# Interface changes in a minibinder against thiamine-phosphate pyrophosphorylase

The target is thiamine-phosphate pyrophosphorylase from Pseudarcicella hirudinis.

Target sequence: MMKLIVISNPTSLVNEKDLIQQLFESGLETFHLRKPEMSSDEFEHFLKEIKPQFLRRIVIHAHHQLINRYNLKGIHLTGRLLEEMDKLELKQLVKKIRTRGLTVSASLHSLEEITALPVSLDYVFLSPVYHSISKAGYPAGFELPDLKRFFQKTEIKTPVIALGGVSAEKIMELREIGFSGTALLGSIWQAENPLINWQKSLENTQNSAV

Starting binder sequence: LSPEMQRVWENLKRRFADFMRNSPRMSLEEQEEFQFEYLGTALYIREHTSDPAIQETLARMLEKIVEVPEASQ

Structure prediction before any mutation:
Amino acid sequence: MMKLIVISNPTSLVNEKDLIQQLFESGLETFHLRKPEMSSDEFEHFLKEIKPQFLRRIVIHAHHQLINRYNLKGIHLTGRLLEEMDKLELKQLVKKIRTRGLTVSASLHSLEEITALPVSLDYVFLSPVYHSISKAGYPAGFELPDLKRFFQKTEIKTPVIALGGVSAEKIMELREIGFSGTALLGSIWQAENPLINWQKSLENTQNSAV
Amino acid sequence: LSPEMQRVWENLKRRFADFMRNSPRMSLEEQEEFQFEYLGTALYIREHTSDPAIQETLARMLEKIVEVPEASQ
């Protein structure tokens, strides 16, 4: 089944936690919490305000010591952390985290990075595929025919999730290209009606699986 | 490192030394619990420094932690 992921807005928004919980109640199973400017204490406070039954759906991008205190879904490694760990260290880390039942994911920005992964992860983001809705100035993404050829010609052991400029209308195209899922950011948090856009994205994800 | 992160780092080194001293007498569950706690803390330290000496020490600690004990448990 194709994955559908929502990534948090990088800065705080009014009523953000209520919307996140509404997304969970509406069937969101994987939420990536990324708040680059939050301290560890602020980040932990944010988690404490989420209903405990939903914490198992949250993947964190930082403050990874919190996996010891909260029943989270997984961790997400930044590009810098990937570059700084040697291959053996990364393999050992991934093995131990996954043995505990947590997922490990990472952000990649090129097709070469996908093939160069020294160990299979639960998934990776490839970004930006299109222009980012949430952050002006990200470079143009990939040529879609090149992506399709890559997925057709390359044996890929790690599922690849499309990020960057993704909206409900693009989900079926991304599945046909060969992505294992999509991640939403601006199409949720900058939307006039985030729950409507979520529901449309969910419907398109479910239809593309058939 | 900030004073807070220096404390986190010194505490991790102390706990690692305790683990290595005590691991022959620990259950598999106790060892796995420390290994998991180590990983979260080590990633947290890496978020706050690119110091090559700290990174090398973390990598060596992980090698030792996953090496002990093998089949004798």

All structures here are computed, and each outcome reflects a prediction, not a measured affinity.

## G40T, S50K and V66Y

With binder changes G40T, S50K and V66Y, predicted binding is much weaker. In helix 2, G40 makes a backbone hydrogen bond with target Q65, whereas T40 contacts target I67 and N68. In helix 3, Y66 bonds to target Q92 but lacks the valine's contact with K96. The likeliest liability is in the loop, where S50 hydrogen-bonds to target R80 and E84 and lysine instead brings a positive charge near that arginine.

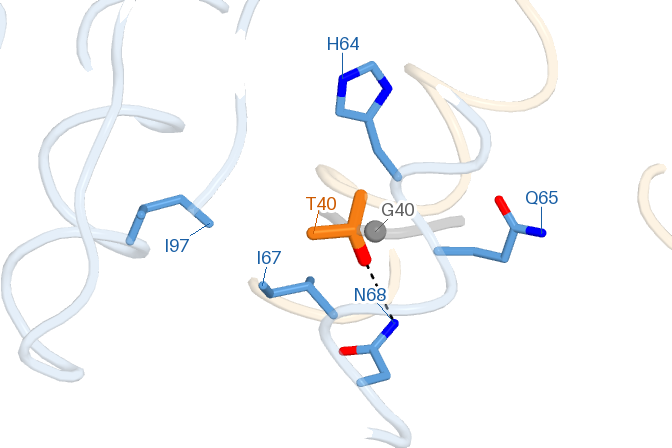
G40T near target Q65, I67 and N68, with the old side chain gray, the new one orange and target residues blue. Each close-up shows one of several predicted models, with close polar atoms joined by dashes; the text goes by what most predictions agree on, which may be fewer bonds.

## Q35L and F36E

Together, Q35L and F36E are predicted to be very harmful, and no reliable complex emerges. In the parent sequence, Q35 hydrogen-bonds to target K96, while F36 rests against target I67, I97, R100 and L102. Leucine cannot form that bond, and glutamate probably suits the largely nonpolar patch poorly.

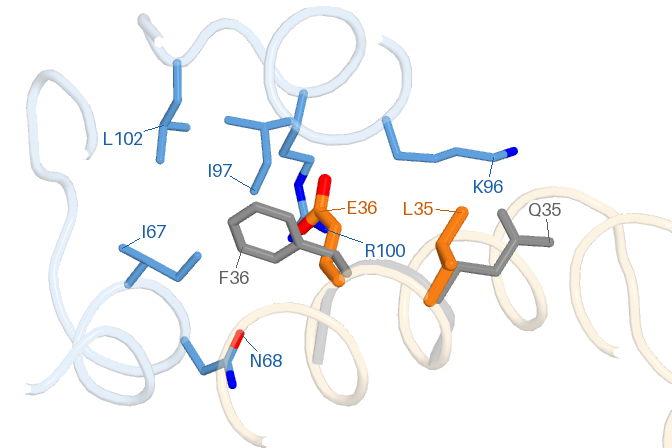
F36E and Q35L overlaid on the parent pose, near target I67, K96, I97 and R100.

## F36H, E47K and S50K

The candidate carrying F36H, E47K and S50K has far weaker predicted binding and an uncertain placement. Histidine makes the ring at position 36 more polar. In the parent, E47 accepts hydrogen bonds from the backbone of target H63 and H64, which a lysine side chain cannot do. Both new lysines might also repel target R80.

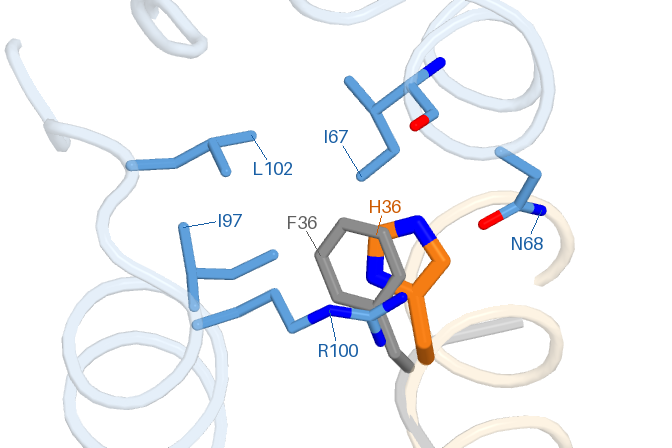
F36H overlaid on the parent pose, near target I67, I97, R100 and L102.

## F36V, Y44L and R46K

Combining F36V, Y44L and R46K sharply weakens predicted binding and leaves the pose unresolved. The changes remove one ring from the patch around target I97 and another from target H63 and Q65, and shorten the residue that forms a salt bridge with target E89. Preserving hydrophobicity and charge may be insufficient when shape and reach change.

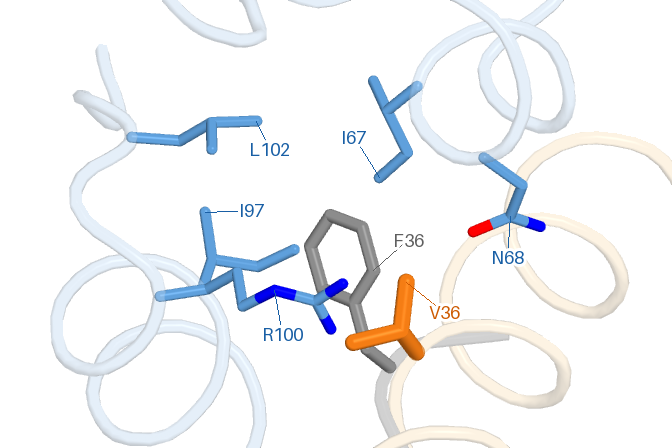
F36V overlaid on the parent pose, near target I67, I97, R100 and L102.

## E32L, S50D and R60S

For E32L, S50D and R60S, predicted binding is again much weaker, with no dependable docking. Binder E32 and R60 only graze target R100 and D86, respectively. Suspicion therefore falls on position 50, where aspartate replaces a hydroxyl and could repel target E84.

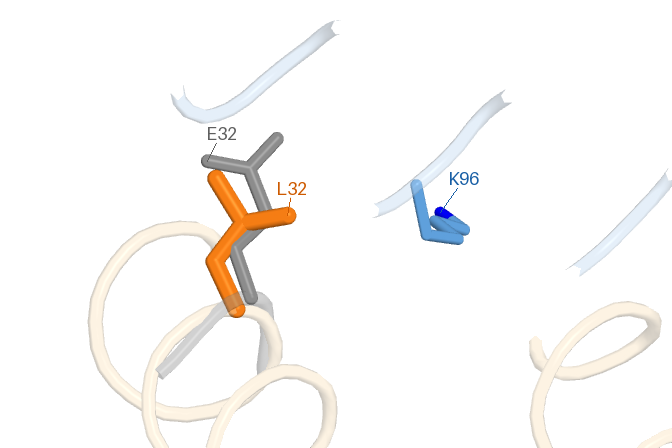
E32L overlaid on the parent pose, near target K96.

## E47Q, H48D and Q55N

Introducing E47Q, H48D and Q55N makes predicted binding stronger, and this candidate becomes the parent sequence. Glutamate at position 47 bonds to target H64 and the backbone of H63 and H64. Glutamine concentrates on target H63, packing against it and bonding to both its side chain and backbone, while the binder's backbone bond to target R80 persists. An amide, which can both donate and accept hydrogen bonds, may suit this histidine pair.

D48, like the histidine before it, only brushes target R80, and N55 keeps the hydrogen bond to target E84. Binder T49 gains a backbone bond to target R80. No single change can be credited with the improvement.

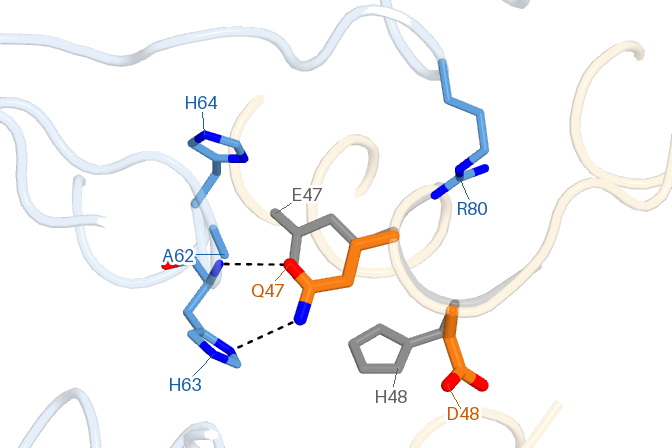
E47Q and H48D near target A62, H63, H64 and R80.

## Q35L, F36E and Y44L

On the new parent, Q35L, F36E and Y44L are predicted to be severely harmful, and the binder cannot be placed with confidence. The hydrogen bond to target K96 and the ring against target I97 are again sacrificed, now along with a tyrosine that lies against target S40, H63 and Q65.

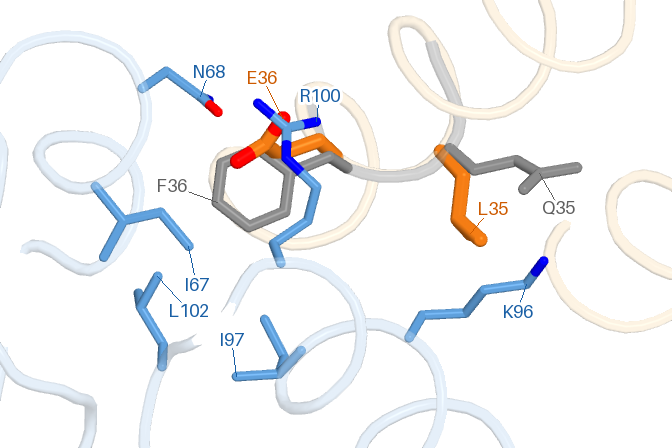
F36E and Q35L overlaid on the parent pose, near target I67, K96, I97 and R100.

## D48G, L58I and A59M

Predicted binding becomes far weaker with D48G, L58I and A59M. Positions 48 and 58 lose only marginal contacts, and M59 touches target E89 as alanine does. Binder Q47, however, gives up its bonds to target H63 and shifts toward H61 and A62. Glycine may loosen the end of helix 2, although the contacts do not establish this.

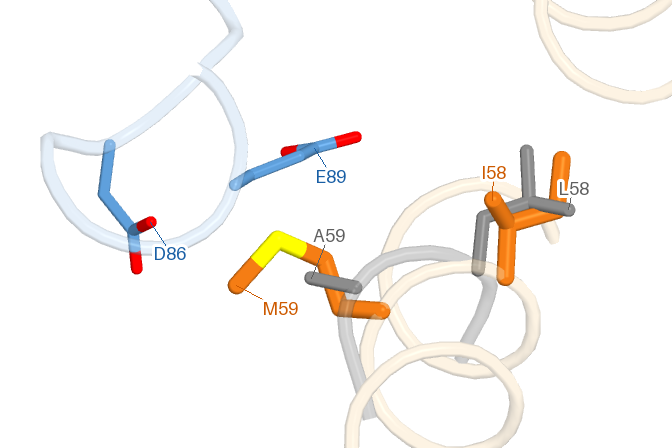
A59M and L58I near target D86 and E89.

## Q35I, Q47D and R60E

The set Q35I, Q47D and R60E is predicted to be strongly harmful. I35 leans on target K96 without a hydrogen bond, and E60 loses the salt bridge that R60 makes with target D86 in this parent. D47 gains a salt bridge with target R80 but abandons H63, plausibly because aspartate is too short.

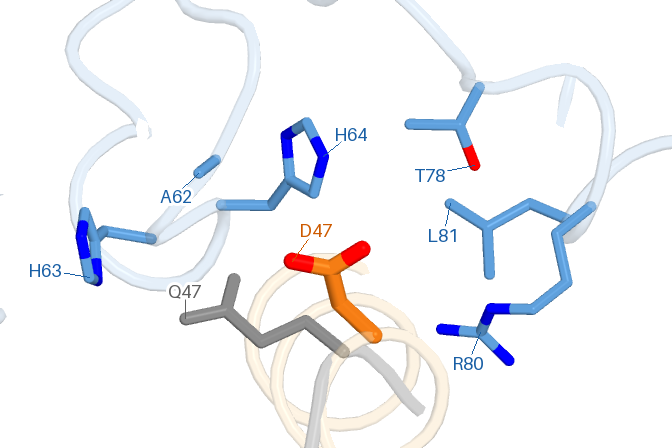
Q47D near target H63, H64 and R80.

## G40N, L43W and L58H

A candidate with G40N, L43W and L58H shows much weaker predicted binding and no trustworthy pose. The parent's L43 nestles against target H64, L77 and L93, where tryptophan may be too large. Polar side chains beside target Q65, at position 40, and at the peripheral position 58 could also contribute.

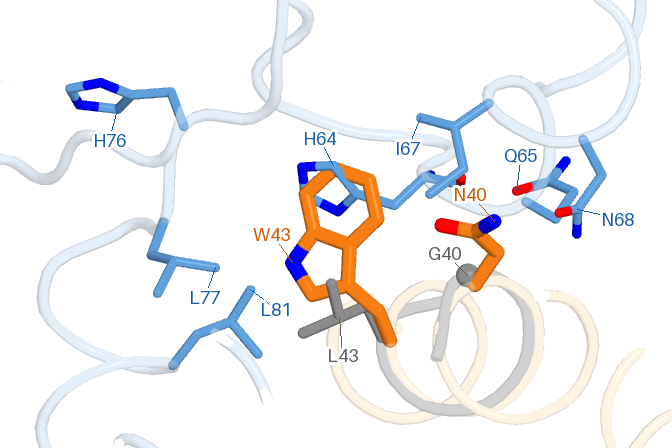
L43W and G40N overlaid on the parent pose, near target H64, Q65, I67 and L77.

## E33T, L39Y and T41A

With E33T, L39Y and T41A, predicted binding is weaker. T33 replaces a salt bridge to target R100 with a hydrogen bond, while position 41 stays peripheral. Y39 retains the leucine's contacts with target L93 and K96 but exchanges I97 for Q92. Binder T49 and S50 also lose their bonds to target R80, suggesting that the larger ring may disturb how the helix sits.

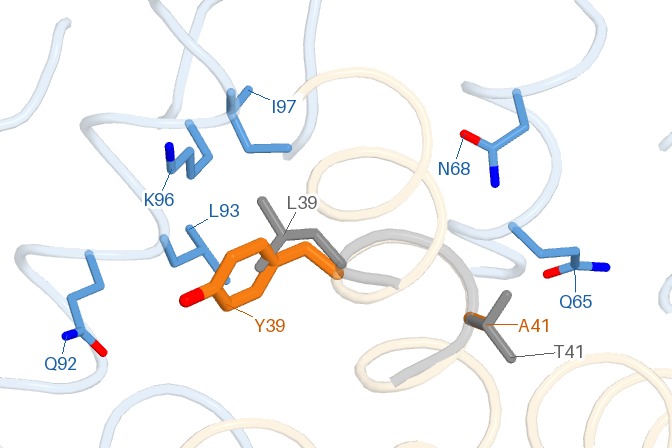
L39Y and T41A near target Q65, Q92, L93, K96 and I97.

## F36E and G40I

Pairing F36E with G40I is predicted to be harmful. E36 forms a salt bridge with target R100 but gives up the phenylalanine's contacts with I67, I97 and L102, and binder E33 loses its own bridge to that arginine. I40 trades the glycine's backbone bond for packing against target Q65 and I67.

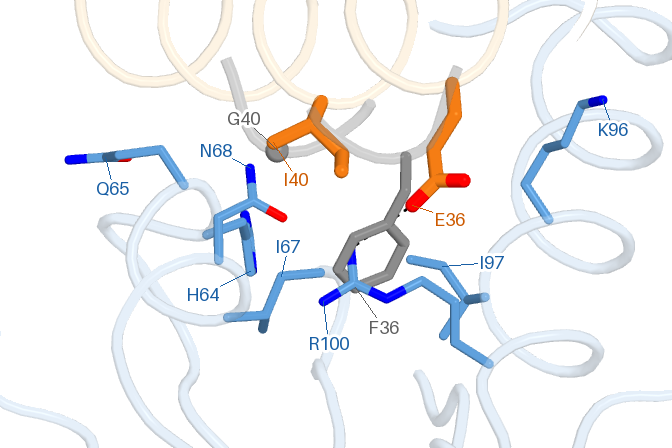
F36E and G40I near target Q65, I67, K96, I97 and R100.

## G40I and P69I

G40I and P69I together give stronger predicted binding, and both enter the parent sequence. I40 again covers target Q65 and I67, this time with F36 alongside, plausibly extending the nonpolar contact. Binder E32 gains a salt bridge with target K96, and Q35 adds a hydrogen bond to target Q92. Neither proline nor isoleucine at position 69 makes steady target contact, but removing proline could steady helix 3, so the gain cannot be assigned to I40 alone.

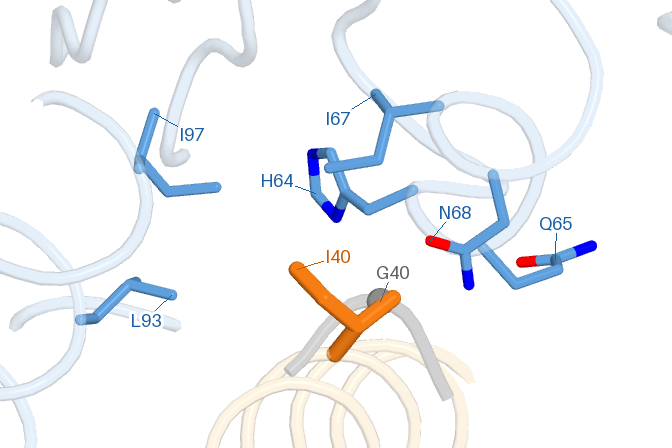
G40I near target Q65, I67 and N68.

## F36H and Q47E

Making the changes F36H and Q47E weakens predicted binding. H36 hydrogen-bonds to target N68 and R100 but no longer packs against I67, K96 or I97. The restored E47 bonds to target H64 and the H63 backbone, losing the bond to the H63 side chain. The new polar contacts apparently fail to make up for these losses.

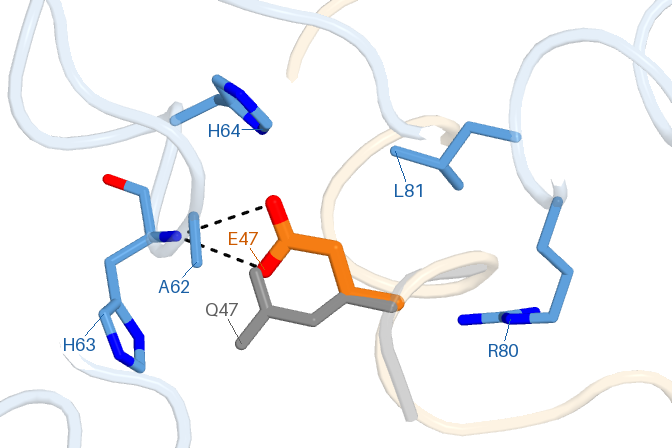
Q47E near target A62, H63, H64 and R80.

## L39F and S50A

Predicted binding is far weaker after L39F and S50A. F39 meets the same target residues as leucine, namely Q92, L93 and K96, whereas A50 cannot make the serine's hydrogen bonds to target R80 and E84. The missing hydroxyl is a plausible cause, although the ring may contribute, since binder L43 and R46 both lose contact with target M85.

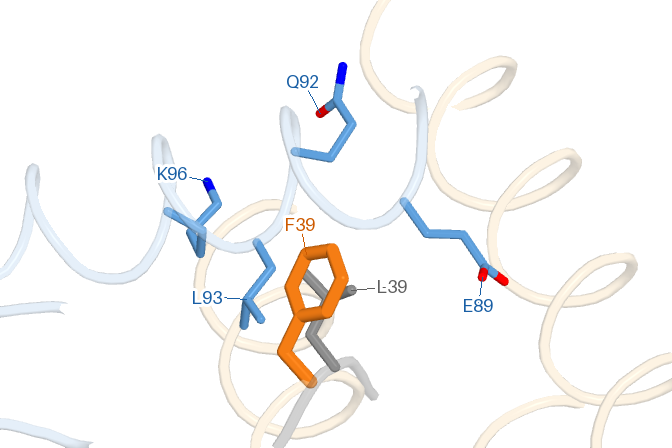
L39F near target Q92, L93 and K96.

## The resulting design

The best design carries G40I, E47Q, H48D, Q55N and P69I. Its modelled interface is confident, and its predicted binding is much stronger than that of the starting sequence.

Final binder sequence: LSPEMQRVWENLKRRFADFMRNSPRMSLEEQEEFQFEYLITALYIRQDTSDPAINETLARMLEKIVEVIEASQ

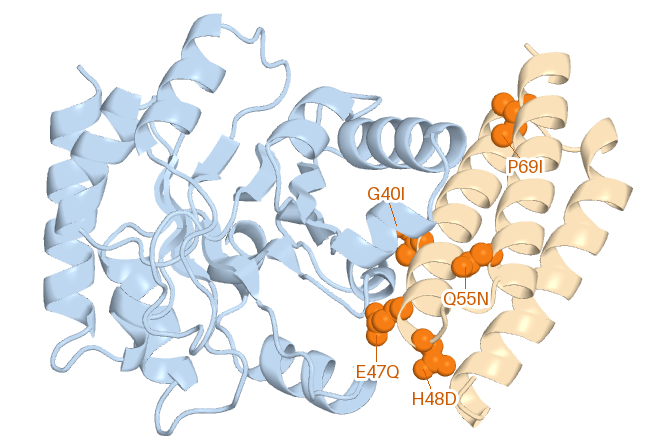
The final complex, with the target pale blue, the binder pale orange and side chains that differ from the start shown as orange spheres.

## What the predictions favor

The predictions favor a nonpolar face on binder helix 2, with phenylalanine at 36 against target I67 and I97, leucine at 39 against target L93, isoleucine at 40 over target Q65 and I67, and leucine at 43 against target H64, L77, M85 and L93. Around this face, binder E32 and Q35 engage target K96, Y44 covers target Q65, and R46 pairs with target E89. Beyond these, an amide of glutamine's length at 47 suits target H63, and a small hydroxyl at 50 links target R80 and E84.

Candidates fare worse in the predictions when they replace F36, place rings at 39 or 43, put a charge at 47, or remove the serine at 50. Because every candidate combines changes, these preferences are inferences rather than isolated effects.